# Antibody substitutions against signal recognition particle 9 kDa protein

The target is signal recognition particle 9 kDa protein from Nyssorhynchus.

Target sequence: MVFVKSWEDFEIAAENMYMANPCQCRFTMKYTHARGAVVLKLTDNSKCVQYKTEVLSELKRIEKFSGNLIQMMASRE

Starting antibody Fv, numbered sequentially along each chain: VH: EVQLVQSGAEVKKPGSSVKVSCKASGGSFSRYAYSWVRQAPGQGLEWMGVIRAKFDATNYAQKFQGRVTITADESTSTAYMELSSLRSEDTAVYYCARSPRGFLNMGFTYWGQGTLVTVSS VL: NFMLTQPHSVSESPGKTVTISCTRSSGSLRNVYFQWYQQRPGSAPTTVIYEDDDRPSGVPDRFSGSIDSSSNSASLTISGLKTEDEADYYCQSSDPSRNRAVFGGGTKLTVL

All structures and outcomes here are computer predictions, unconfirmed by experiment.

## Trial 1: heavy R52→Y

Heavy R52 forms a salt bridge with target E15. With tyrosine there, does the binder become less sticky?

Result: No, it is predicted to be about equally sticky, and the starting design remains the parent, the base for further substitutions. Tyrosine makes no steady contact, so the bridge seems dispensable here.

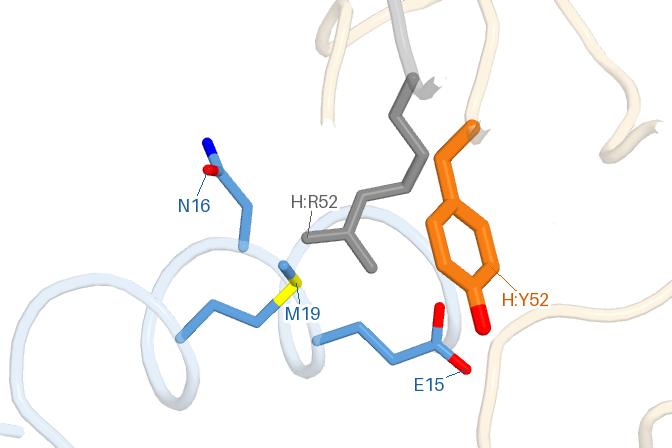
Heavy R52→Y with target E15, N16 and M19, showing the old side chain in gray, the new in orange and target residues in blue. In every panel, a dashed line is a polar contact in that particular model; the text follows the consensus of the predictions, so the two can differ.

## Trial 2: heavy R52→S + light D52→Y + light N99→R

Heavy R52 and light D52 form salt bridges with target E15 and K64 respectively, while light N99 has no steady partner. What would these substitutions do to binding?

Result: Little change is predicted, and the parent stays. Both bridges go, but light Y52 rests against target K64 and light R99 grazes target Y18 and M19, perhaps compensating.

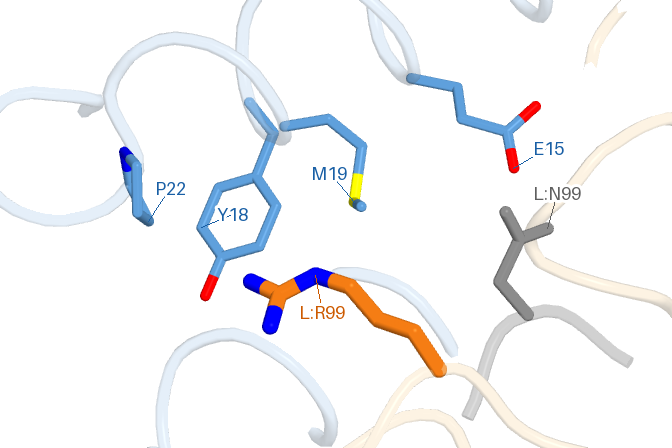
Light N99→R with target E15, Y18, M19 and P22.

## Trial 3: light N31→T + light Y33→S + light D52→H

Light N31 touches target G67, while light Y33 and D52 hold target K64. Does this variant show enhanced affinity?

Result: No, predicted affinity is diminished. The variant cannot be placed reliably on the target, so contacts offer no explanation.

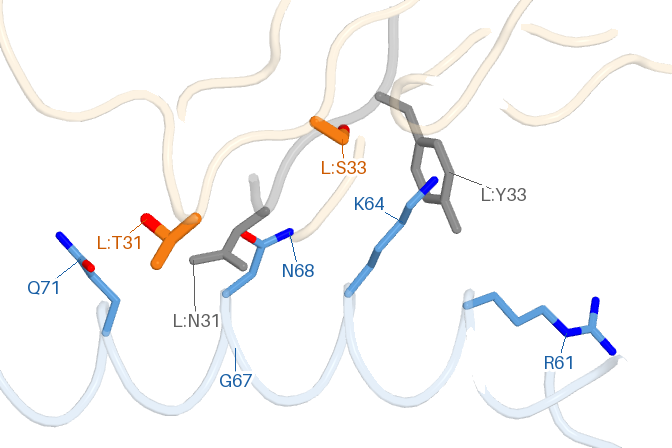
Light N31→T + light Y33→S with target K64, G67 and N68.

## Trial 4: heavy R52→Y + heavy F103→P

Both residues meet target E15, heavy R52 by its salt bridge and heavy F103 by packing and a backbone hydrogen bond. Would these substitutions disrupt binding?

Result: Yes, predicted binding suffers, and no reliable pose emerges. Since heavy R52→Y alone is neutral, suspicion falls on proline, which restricts the backbone and cannot donate a hydrogen bond.

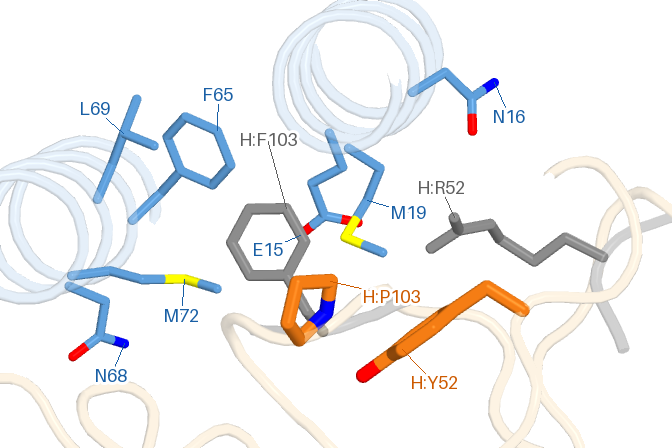
Heavy R52→Y + heavy F103→P with target E15, N16, M19 and F65.

## Trial 5: light N31→Y + light V32→S

In CDR-L1, light N31 touches target G67, and light V32 makes a backbone hydrogen bond with target K64. Would this pair make a poorer binder?

Result: No, a better one is predicted, and it becomes the parent. Light Y31 covers target E63, K64 and G67 and adds a backbone bond with target N68, while light S32 keeps the existing bond. The ring probably suits the helix surface left open by glycine, though neither substitution is tested alone.

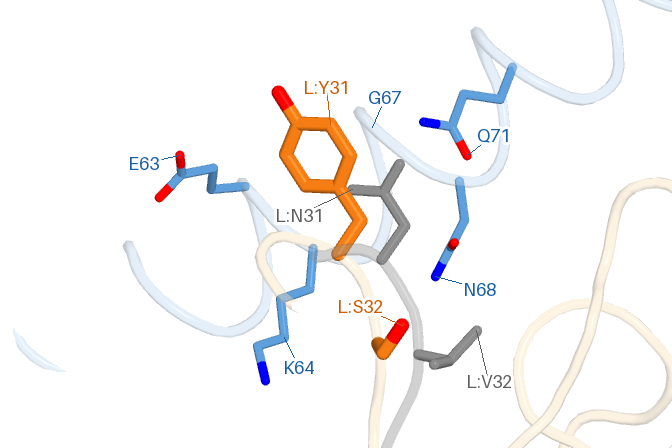
Light N31→Y + light V32→S with target E63, K64, G67 and N68.

## Trial 6: light N99→R

Light N99, in CDR-L3, makes no steady contact. Is the arginine variant predicted to be the better binder?

Result: Yes, predicted better, and it is carried forward. Light R99 lies against target M19, and heavy K54 gains contact with target N16. Arginine's reach probably helps; the different parent or accompanying substitutions may mask this in trial 2.

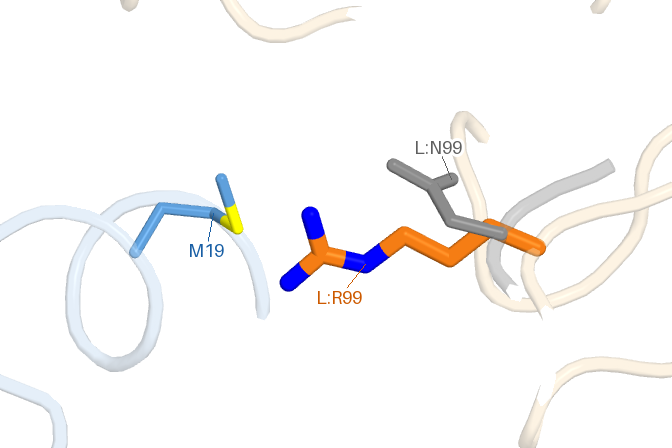
Light N99→R with target M19.

## Trial 7: heavy F55→Y + light Y31→W + light S32→G

Heavy F55 touches target N16, M19 and A20, while light Y31 and S32 engage target E63, K64, G67 and N68. Does the binder become less sticky?

Result: Yes, far less sticky in the prediction. The light positions keep their contacts, but heavy Y55 loses target M19 and A20. Lost nonpolar packing may contribute, without clearly explaining so large a drop.

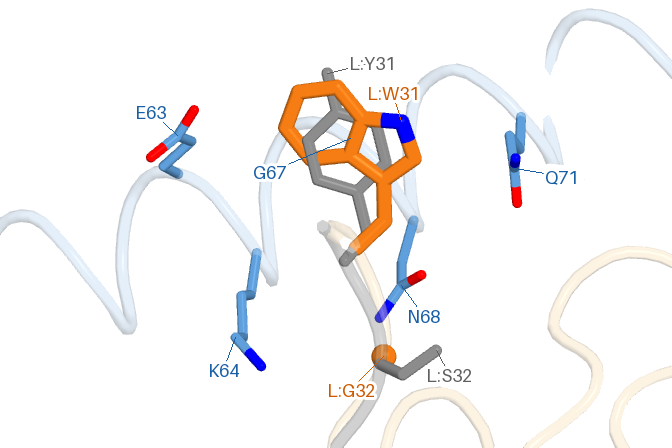
Light Y31→W + light S32→G with target E63, K64, G67 and N68.

## Trial 8: heavy R52→P + heavy R101→E + light Y31→I

Heavy R52 and R101 form salt bridges with target E15 and E11 respectively, and light Y31 covers target E63 and G67. What would happen to binding?

Result: It is predicted to weaken greatly. Both bridges vanish, and light I31 misses target E63. Glutamate probably suits this acidic patch poorly, though its effect is not isolated.

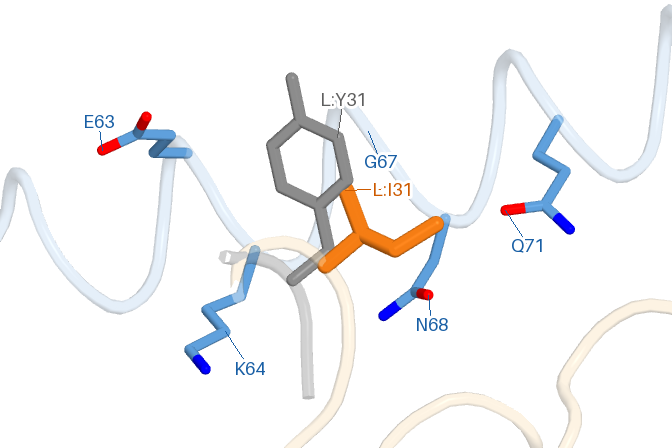
Light Y31→I with target E63, G67 and N68.

## Trial 9: heavy F103→S + light Y31→N

Heavy F103 lies against target E15 and M19, and light Y31 against target E63 and G67. Is affinity enhanced over the parent?

Result: No, computed affinity is diminished. Heavy S103 hydrogen-bonds to target E15 and light N31 touches target N68, but these small polar residues apparently cannot replace the rings' packing.

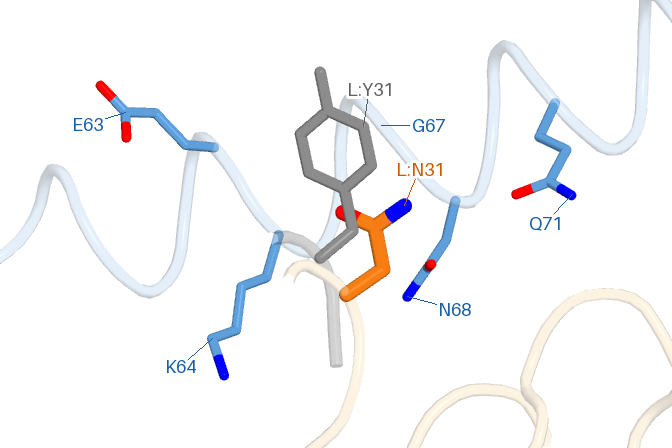
Light Y31→N with target E63, G67 and N68.

## Trial 10: heavy R31→Q + heavy F55→H + heavy F103→H

Heavy R31 forms a salt bridge with target D9, and both phenylalanines touch target M19. Would these substitutions disrupt binding?

Result: Yes, predicted binding is severely disrupted. The bridge disappears and neither histidine reaches target M19, suggesting a combined cost in charge pairing and nonpolar contact.

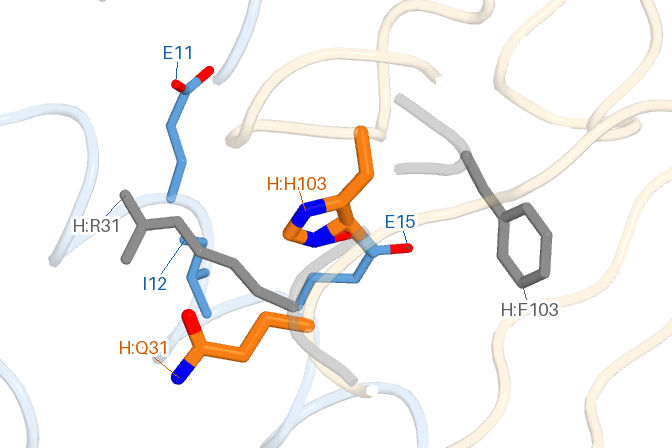
Heavy R31→Q + heavy F103→H with target E11, I12 and E15, the old binder overlaid on the new pose.

## Trial 11: heavy F55→Y

Heavy F55, in CDR-H2, rests on target N16, M19 and A20. Would tyrosine alone make a poorer binder?

Result: Yes, a poorer one is predicted. Heavy Y55 hydrogen-bonds to target N16 but leaves target M19 and A20. In this parent, the new bond seems not to repay the lost packing.

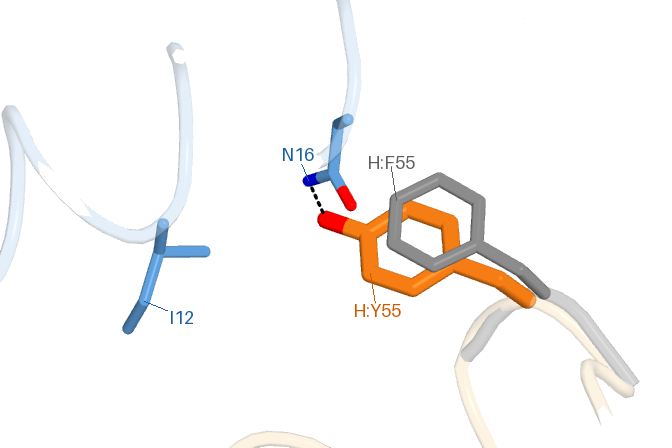
Heavy F55→Y with target I12 and N16, the old binder overlaid on the new pose.

## Trial 12: heavy F55→M + light P96→K

Heavy F55 covers target N16, M19 and A20, and light P96 touches target N68. Is this variant predicted to bind better?

Result: No, predicted worse. Light K96 reaches target Q71 and M72, but heavy M55 keeps only target N16, and heavy R52 loses its salt bridge. The losses may outweigh the gains.

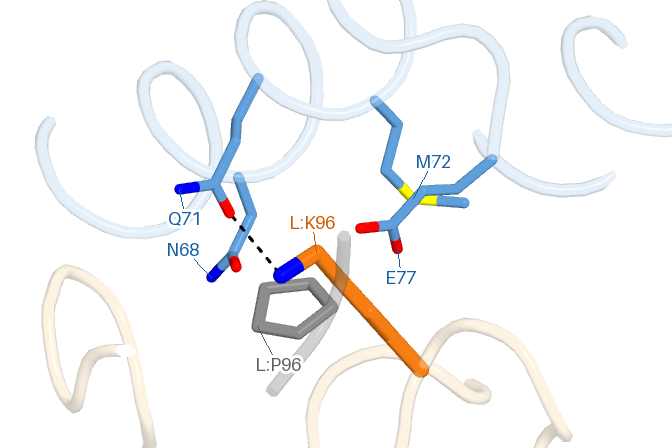
Light P96→K with target N68, Q71 and M72.

## Trial 13: heavy R52→Y + light Y31→N

Heavy R52 bonds with target E15 and N16, while light Y31 engages target E63, G67 and N68. Does the binder become less sticky?

Result: Yes, it is predicted to be far less sticky. Heavy Y52 trades polar bonds for packing against target E15 and M19, and light N31 retains only target G67. Losing the light-chain ring may matter more, since heavy R52→Y is neutral in an earlier parent.

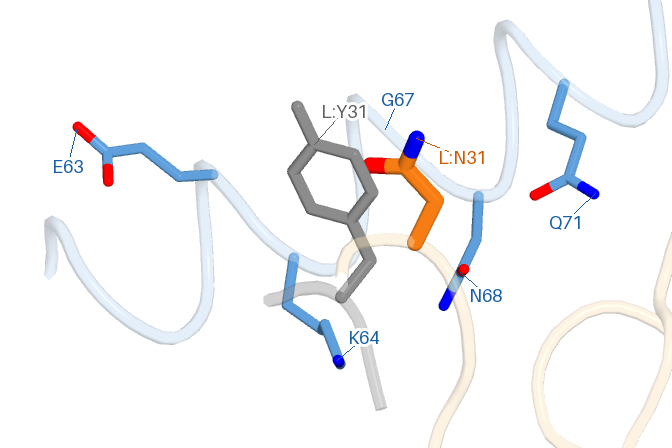
Light Y31→N with target E63, G67 and N68.

## Trial 14: heavy F103→I

Heavy F103, in CDR-H3, presses against target E15 and M19. What would isoleucine do to binding?

Result: It is expected to weaken. The backbone bond with target E15 survives but the packing goes, so hydrophobicity without a suitable shape seems insufficient.

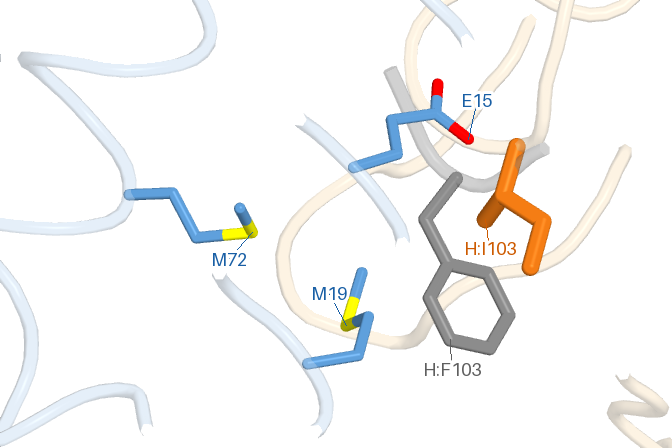
Heavy F103→I with target E15, M19 and M72.

## Trial 15: heavy A57→Y + heavy L104→I + light P96→Q

Heavy A57 grazes target M19, heavy L104 nestles among target E15, F65, N68, L69 and M72, and light P96 touches target N68. Is affinity enhanced?

Result: No, modelled affinity is diminished. Heavy Y57 meets target M19 as light R99 leaves it, and light Q96 hydrogen-bonds to target N68. Heavy I104 stops packing against target E15 and L69, perhaps fitting less well between the helices.

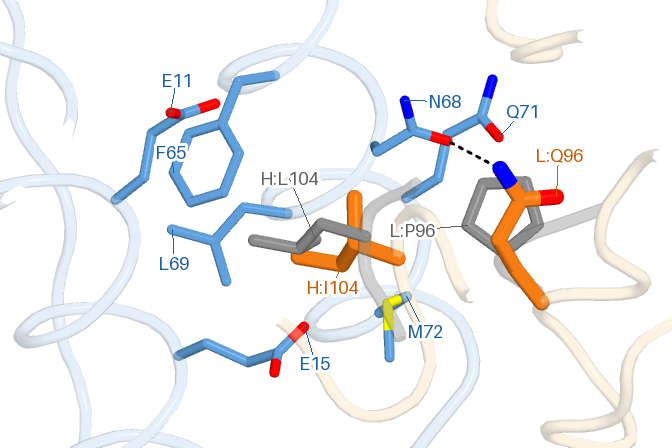
Heavy L104→I + light P96→Q with target E15, F65, N68, L69 and M72.

## Trial 16: heavy R101→K + light R99→I

Heavy R101 forms a salt bridge with target E11, and light R99 touches target M19. Would this pair disrupt binding?

Result: Yes, predicted binding weakens. Heavy K101 preserves the bridge, while light I99 meets target M72 instead of M19, possibly undoing the gain of trial 6.

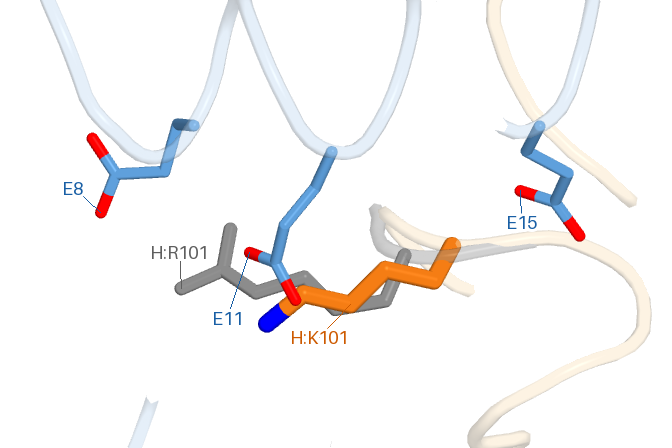
Heavy R101→K with target E8, E11 and E15.

## Trial 17: heavy F55→Y + heavy F103→L + heavy N105→L

Heavy F55 touches target N16, M19 and A20, heavy F103 touches target E15 and M19, and heavy N105 has no steady partner. Would these substitutions make a poorer binder?

Result: No, a better one is predicted, and it becomes the parent. Heavy Y55 settles on target I12, A13 and N16, heavy L103 holds target E15, and heavy L105 reaches target K64 and F65. The added nonpolar packing probably helps. Heavy F55→Y loses alone, so its company matters, but neither leucine is tested separately.

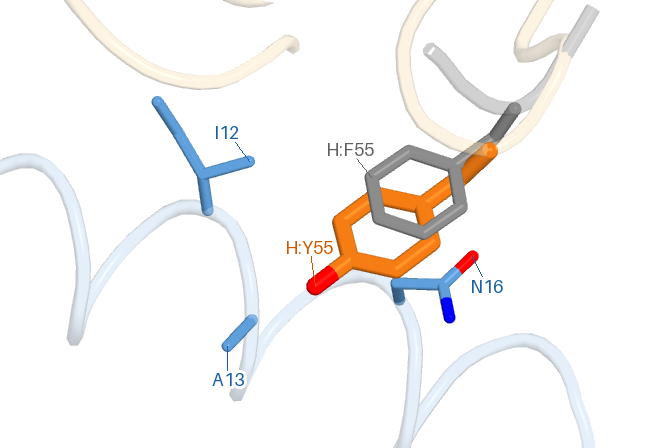
Heavy F55→Y with target I12, A13 and N16, the old binder overlaid on the new pose.

## Trial 18: heavy R52→Y + light Y31→N + light S94→F

Heavy R52 now touches target I12, light Y31 spans target E63, K64, G67 and Q71, and light S94 has no steady contact. Is this variant predicted to bind better?

Result: No, predicted far worse. The binder shifts, with heavy Y52 on target M19 and light F94 only brushing target M72. Light N31's packing shrinks to target G67, and heavy Y55 loses target I12 and A13, both plausible costs.

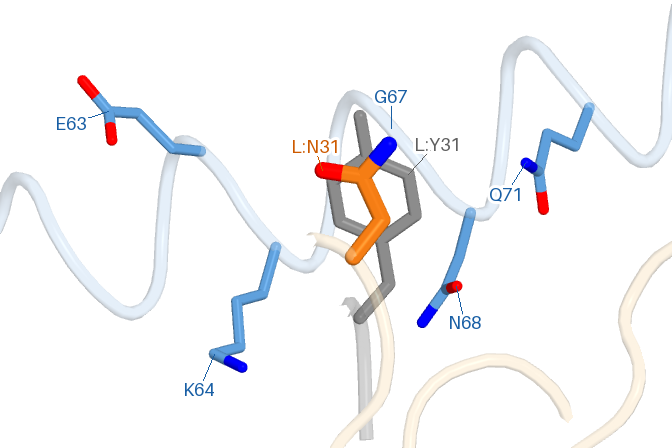
Light Y31→N with target E63, K64, G67 and Q71.

## What this target wants from a binder

The best design comes from trial 17 and carries heavy F55→Y + F103→L + N105→L and light N31→Y + V32→S + N99→R. It is predicted to bind far better than the start, with moderate confidence in the modelled interface.

Final sequence: VH: EVQLVQSGAEVKKPGSSVKVSCKASGGSFSRYAYSWVRQAPGQGLEWMGVIRAKYDATNYAQKFQGRVTITADESTSTAYMELSSLRSEDTAVYYCARSPRGLLLMGFTYWGQGTLVTVSS VL: NFMLTQPHSVSESPGKTVTISCTRSSGSLRYSYFQWYQQRPGSAPTTVIYEDDDRPSGVPDRFSGSIDSSSNSASLTISGLKTEDEADYYCQSSDPSRRRAVFGGGTKLTVL

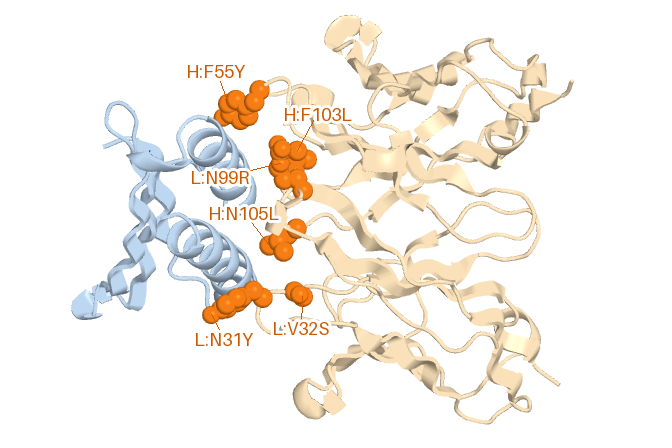
The final complex, with the target pale blue, the binder pale orange and side chains that differ from the start as orange spheres.

The predictions favor broad packing across the target's helices: tyrosine at light 31 over target G67, a long arginine at light 99 reaching target M19, and leucines at heavy 103 to 105 against target E15, K64, F65 and M72. Heavy 55 favors an aromatic ring near target N16, with tyrosine winning only alongside the new leucines. Complementary charges complete the interface, pairing heavy R31 and R101 with target D9 and E11, and light E51 and D52 with target R61 and K60.

The predictions disfavor isoleucine at heavy 103. On the weaker evidence of combined substitutions, they also disfavor proline or polar residues there, glutamate at heavy 101, and replacing light Y31 with asparagine, isoleucine or tryptophan. Across these trials, they generally favor keeping close packing over trading it for a new hydrogen bond.